User: The target is the bacterial ribonuclease VapC.

Target sequence: MCKRREEGPEKVILVDTDVLIWVLRGREDIVRRFEEALEEKEGFVFITPVQEAEIFAGARKGEESLINSFLSSLKNIPIDSESGSRAGEYLAKYGKSHGTTLADAFVAAVASVNGLKLWTLNRKHFPMLKREDFFS

Starting nanobody, numbered sequentially along the chain: QVQLVQSGGGLVQAGGSLRLSCAASVRIPSGYLLGWYRQAPGKQRELVADIFLRRLTNYADSGKGRFTISRDNAKNTVYLQMNRLKPEDTAVYYCHAGRYDDPEADAWGQGTQVTVSS

This is the structural model for those sequences.
Amino acid sequence: MCKRREEGPEKVILVDTDVLIWVLRGREDIVRRFEEALEEKEGFVFITPVQEAEIFAGARKGEESLINSFLSSLKNIPIDSESGSRAGEYLAKYGKSHGTTLADAFVAAVASVNGLKLWTLNRKHFPMLKREDFFS
Amino acid sequence: QVQLVQSGGGLVQAGGSLRLSCAASVRIPSGYLLGWYRQAPGKQRELVADIFLRRLTNYADSGKGRFTISRDNAKNTVYLQMNRLKPEDTAVYYCHAGRYDDPEADAWGQGTQVTVSS
């Protein structure tokens, strides 16, 4: 994938679980921003199996169909060996000092390996990422 | 609580088309999943199509390529356009609205019969 310096990084994003939950809950400012990202001409909105796992883990009875409909309509990046190695590096460096979880490490790894900006409401969970690595 | 009122069913010959409508009693907030289900006699209710936000849609294989779900937010209405209808599409069709983490948001329309004659 070729990234464009003038348009690319802000348009190709990875969305963290906390943002996805607010989209599901219909918070207007987040929904508007999310729809804008989906409609951006050269933009891409991604998730990973980590966000899927986290949302389903918190699902109530009868919510599975709604969650499936939402998540299956989004692009999902598989977690590969390179992301696994990078997540391991993040855990070794930040696991004890910052309480970085395996889930956060994988999300950060997928974002880093694929050159994606991360959209999250909790940047403190991602000490391995720099300010420019986040979607604002 | 949202109340859903359906219209647009009826009898149609195979190969024909119908448009089902489902009007909500109030404006439907963001975050609602809107959809159509159907139930034939002796069968379980099954998803036909749903829509989240403006354009995030899913279709069951049985109607994919023939059915289109859409919504008109100004009219608080969701539609199911059904083309090239087959006798196998004969069922009672129900519209549905639901919201994540809000079981009291769950609402069903009254149902409308669609009958496709061969």

All structures and effects discussed here come from computation, not from experiment.

What does the binder edit D102->E in CDR3 do in the first round?

Model: D102->E is expected to leave affinity about the same, so the starting design remains the running best. Neither aspartate nor the longer glutamate keeps a steady contact with the target, which probably explains the indifference.

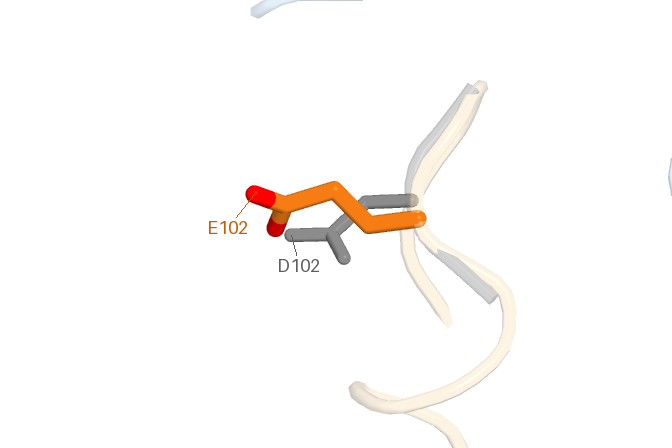
D102->E, with no target residue near enough to draw; close-ups show the old side chain in gray, the new one in orange and target residues in blue. Throughout, dashed lines are the polar contacts of just the one model drawn; the description keeps to bonds found in a majority of the models.

User: What about R99->H, also in CDR3?

Model: Predicted affinity is essentially unchanged, and R99 stays. Both side chains hydrogen-bond to the backbone of target R25. Histidine also rests against that residue, while binder N58 loses its packing against target S69, so the changes may offset each other.

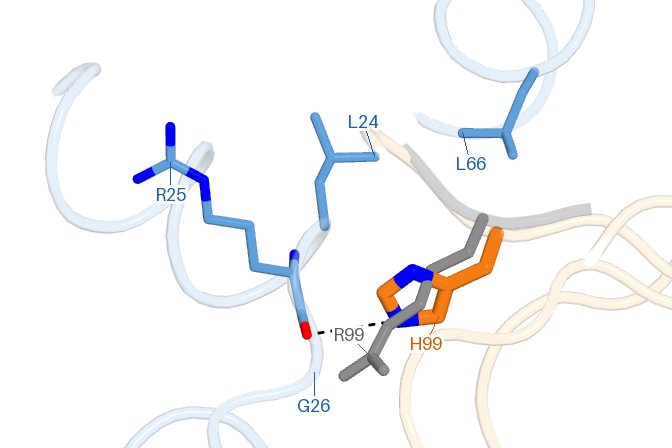
R99->H beside target L24, R25, G26 and L66.

User: How does R55->M in CDR2 fare?

Model: This edit is expected to enhance affinity and joins the running best. Arginine lies against target E39 without forming a salt bridge, whereas methionine reaches E35, L38 and E39. Its flexible, nonpolar chain seems better suited to the leucine and the glutamate carbons along this helix.

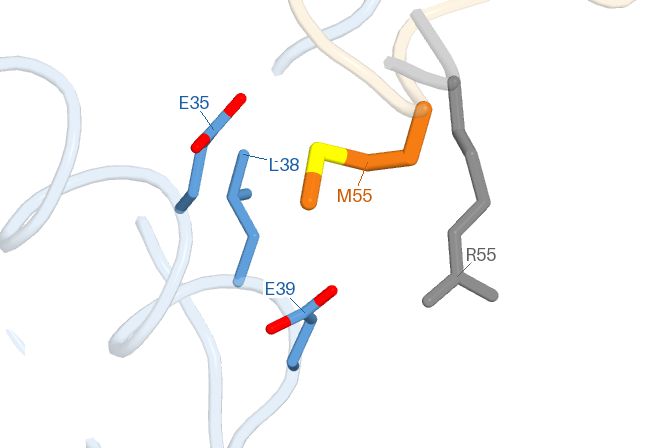
R55->M with target E35, L38 and E39.

User: And R54->H, next door?

Model: R54->H is expected to reduce affinity, so it is dropped. Arginine forms salt bridges with target E35 and E39. Histidine hydrogen-bonds to both but is usually uncharged, which suggests that this acidic patch rewards positive charge beyond hydrogen bonding alone.

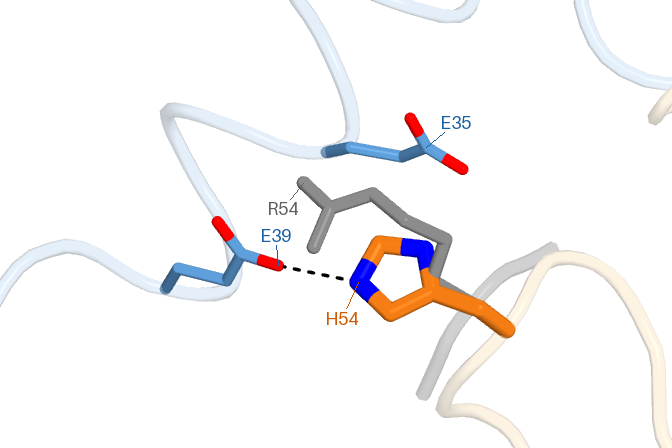
R54->H with target E35 and E39.

User: What happens with F52->G in CDR2?

Model: A large reduction in affinity is expected, and F52 is retained. Its ring sits against target V23, L24 and F70, a hydrophobic patch. With glycine, the binder cannot be placed with confidence, so the new contacts are unknown, but the ring is probably an anchor.

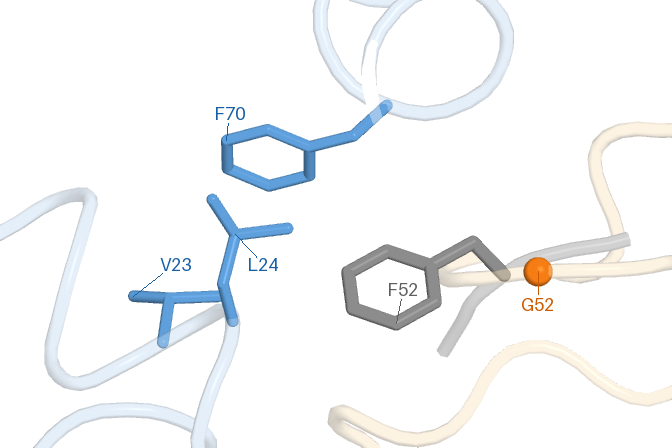
F52->G with target V23, L24 and F70.

User: What does the round with L53->A show?

Model: The edit is expected to reduce affinity and is not kept. This CDR2 leucine fits against target V31, F34 and E35, while alanine reaches only E35. The short side chain presumably leaves the nonpolar part of that helix uncovered.

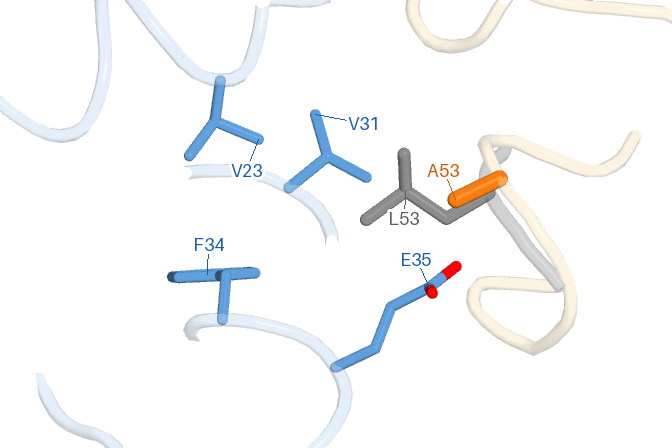
L53->A near target V23, V31, F34 and E35.

User: How about F52->K?

Model: Expected affinity is sharply reduced, so the running best stands. Lysine still touches target F70 and both contacts and hydrogen-bonds to S69, but gives up V23 and L24. Binder L53 also loses target V31, and binder N58 loses its hydrogen bond to the S69 backbone. A new polar contact apparently cannot replace an aromatic ring on this hydrophobic surface.

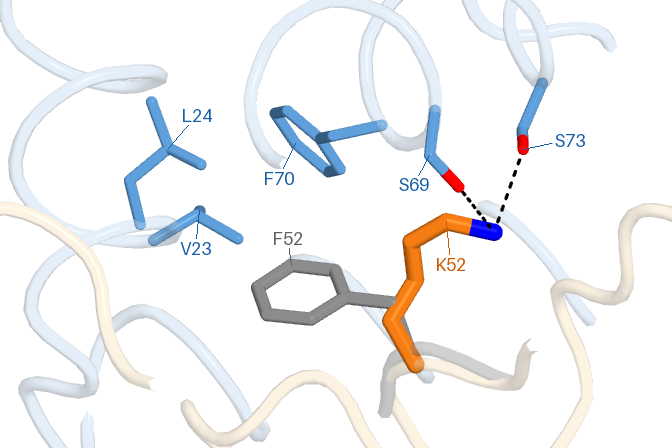
F52->K among target V23, L24, S69, F70 and S73.

User: What is the effect of D101->I in CDR3?

Model: It is expected to reduce affinity and is set aside. Aspartate forms salt bridges with target R25 and R60, and its backbone hydrogen-bonds to target E63. Isoleucine merely leans on R25.

Elsewhere, binder L56 gains target L74, binder Y100 trades target I21 for L66, and binder R99 loses its bond to the R25 backbone. The lost charge pairing is a likely cause of the decline.

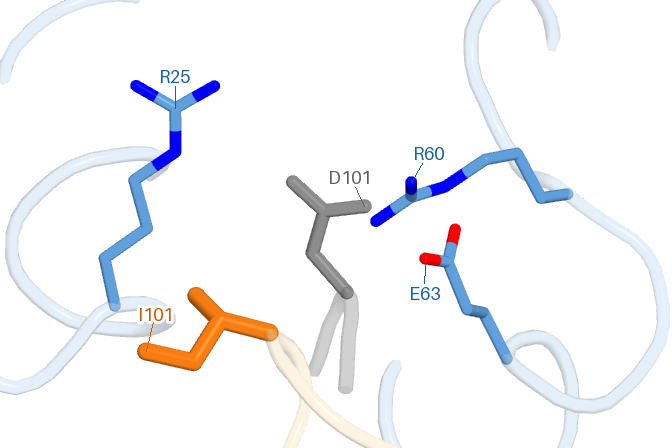
D101->I with target R25, R60 and E63.

User: What does S30->D do in CDR1?

Model: Reduced affinity is expected, so serine stays. Serine nestles against target G26 and V31, while aspartate keeps only V31, and binder M55 loses contact with target E35. A larger, charged group may fit this spot less well.

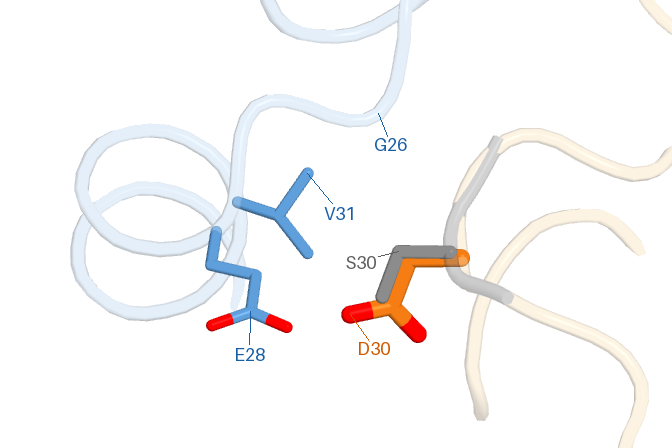
S30->D near target G26, E28 and V31.

User: And S30->Y at the same position?

Model: This too is expected to reduce affinity and is discarded. Tyrosine keeps target G26 and V31 and adds E28, though binder M55 again loses target E35. The extra local contact may come at the cost of the fit in CDR2.

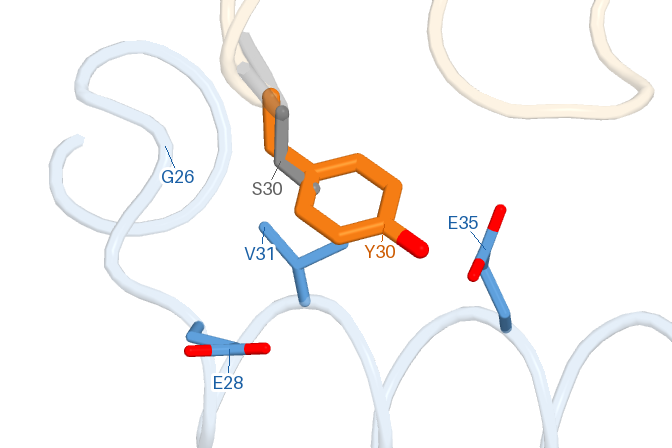
S30->Y near target G26, E28, V31 and E35.

User: How does D101->E turn out?

Model: D101->E is expected to enhance affinity, and it is carried forward with M55. Glutamate keeps the salt bridge to target R25 and the backbone hydrogen bond to target E63. It loses the salt bridge to target R60, but its charge no longer sits close to that of E63. Taken with the isoleucine result, this suggests that a negative charge is useful here and that the longer chain eases repulsion.

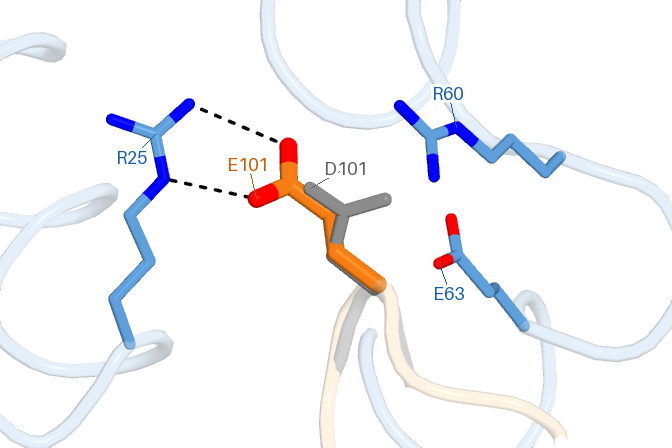
D101->E with target R25, R60 and E63.

User: What comes of G31->N in CDR1?

Model: Enhanced affinity is expected, and N31 enters the running best. Glycine only grazes target V23, L24 and G26. Asparagine hydrogen-bonds to the backbone of target L24 and R25 and settles against R25 and G26. Binder R99 loses its own bond to the R25 backbone, so asparagine seems to take over that role where the target helix ends.

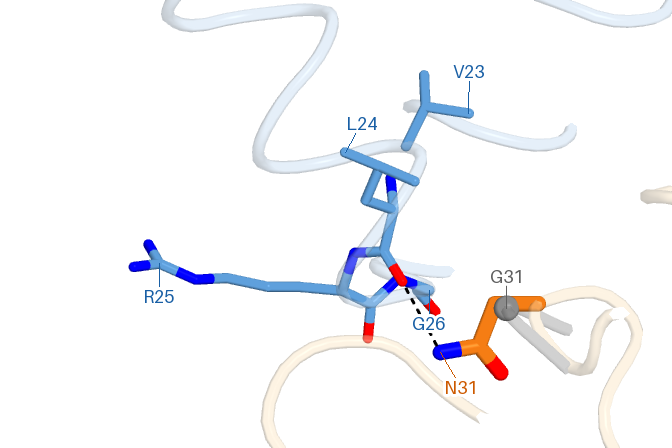
G31->N beside target V23, L24, R25 and G26.

User: What about L53->E in CDR2?

Model: It is expected to reduce affinity greatly, so leucine remains. In the running best, leucine contacts target V23, V31, F34 and E35. Glutamate keeps only V31 and brings its charge near E35. Binder R54 also stops packing against E35, and binder N58 loses its hydrogen bond to target S72. Repulsion on top of lost hydrophobic contact could explain a steeper drop than with alanine.

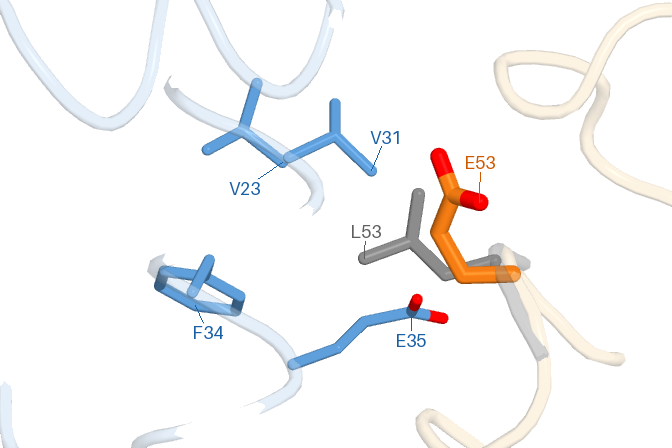
L53->E near target V23, V31, F34 and E35.

User: How does the round with M55->G go?

Model: M55->G is expected to reduce affinity and is not adopted. Methionine at this stage lies against target E35 and E39, while glycine makes no lasting contact. Binder N31, F52 and L53 also lose packing against target R25, V23 and V31, respectively, so glycine may loosen the loop and shift its surroundings.

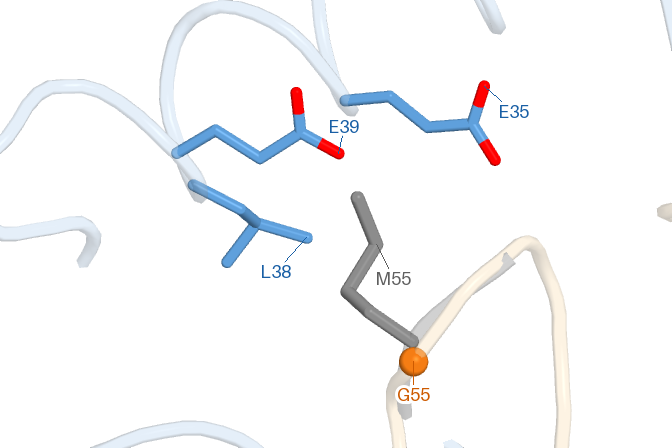
M55->G with target E35, L38 and E39.

User: And S30->L in CDR1?

Model: The expectation is reduced affinity, leaving the running best as it is. Serine now only brushes target V31, and leucine just skims V31 and E35, which explains little. The cost may lie elsewhere: binder L53 loses target V31, binder R54 its salt bridge to target E39, and binder N58 its hydrogen bond to target S72.

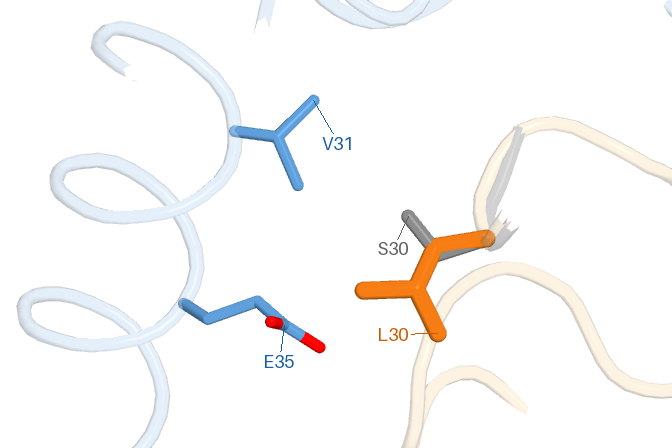
S30->L near target V31 and E35.

User: Which design is best overall, and what does this target want from a binder?

Model: The best design combines R55->M, D101->E and G31->N. It is expected to have much higher affinity than the start, and its interface is predicted with confidence.

Final sequence: QVQLVQSGGGLVQAGGSLRLSCAASVRIPSNYLLGWYRQAPGKQRELVADIFLRMLTNYADSGKGRFTISRDNAKNTVYLQMNRLKPEDTAVYYCHAGRYEDPEADAWGQGTQVTVSS

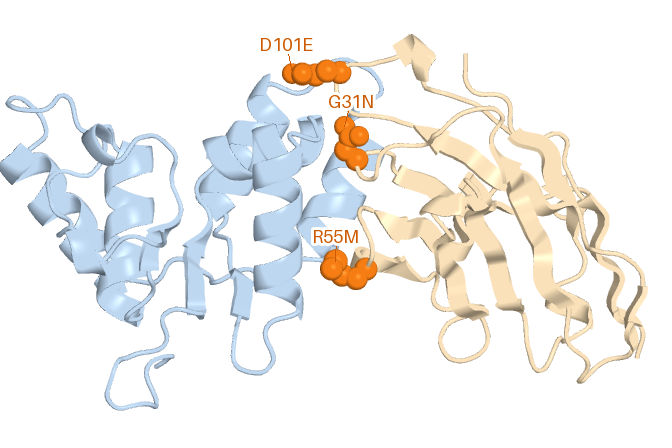
The final complex, with the target in pale blue, the binder in pale orange and the side chains from G31->N, R55->M and D101->E as orange spheres.

The predictions favor a hydrophobic center in the binder's CDR2: aromatic F52 against target V23, L24 and F70, and aliphatic L53 against target V23, V31, F34 and E35. Beside them, target E35 and E39 are best met by positive R54 for salt bridges and nonpolar M55 for packing. Around target R25, the predictions prefer an amide at binder position 31 to bond with the backbone, and a long acidic side chain at 101 to pair with the arginine while avoiding the charge of target E63.

Binder L33, L56 and Y100 add packing, and binder D50 and N58 hydrogen-bond to target serines. No round edits these positions, so their preferences remain open.

The predictions disfavor shrinking or charging binder positions 52 and 53, removing the charge at 54 or 101, and stripping the side chain from 55. At position 30, the small serine is favored over each larger residue tried, even one that touches more of the target.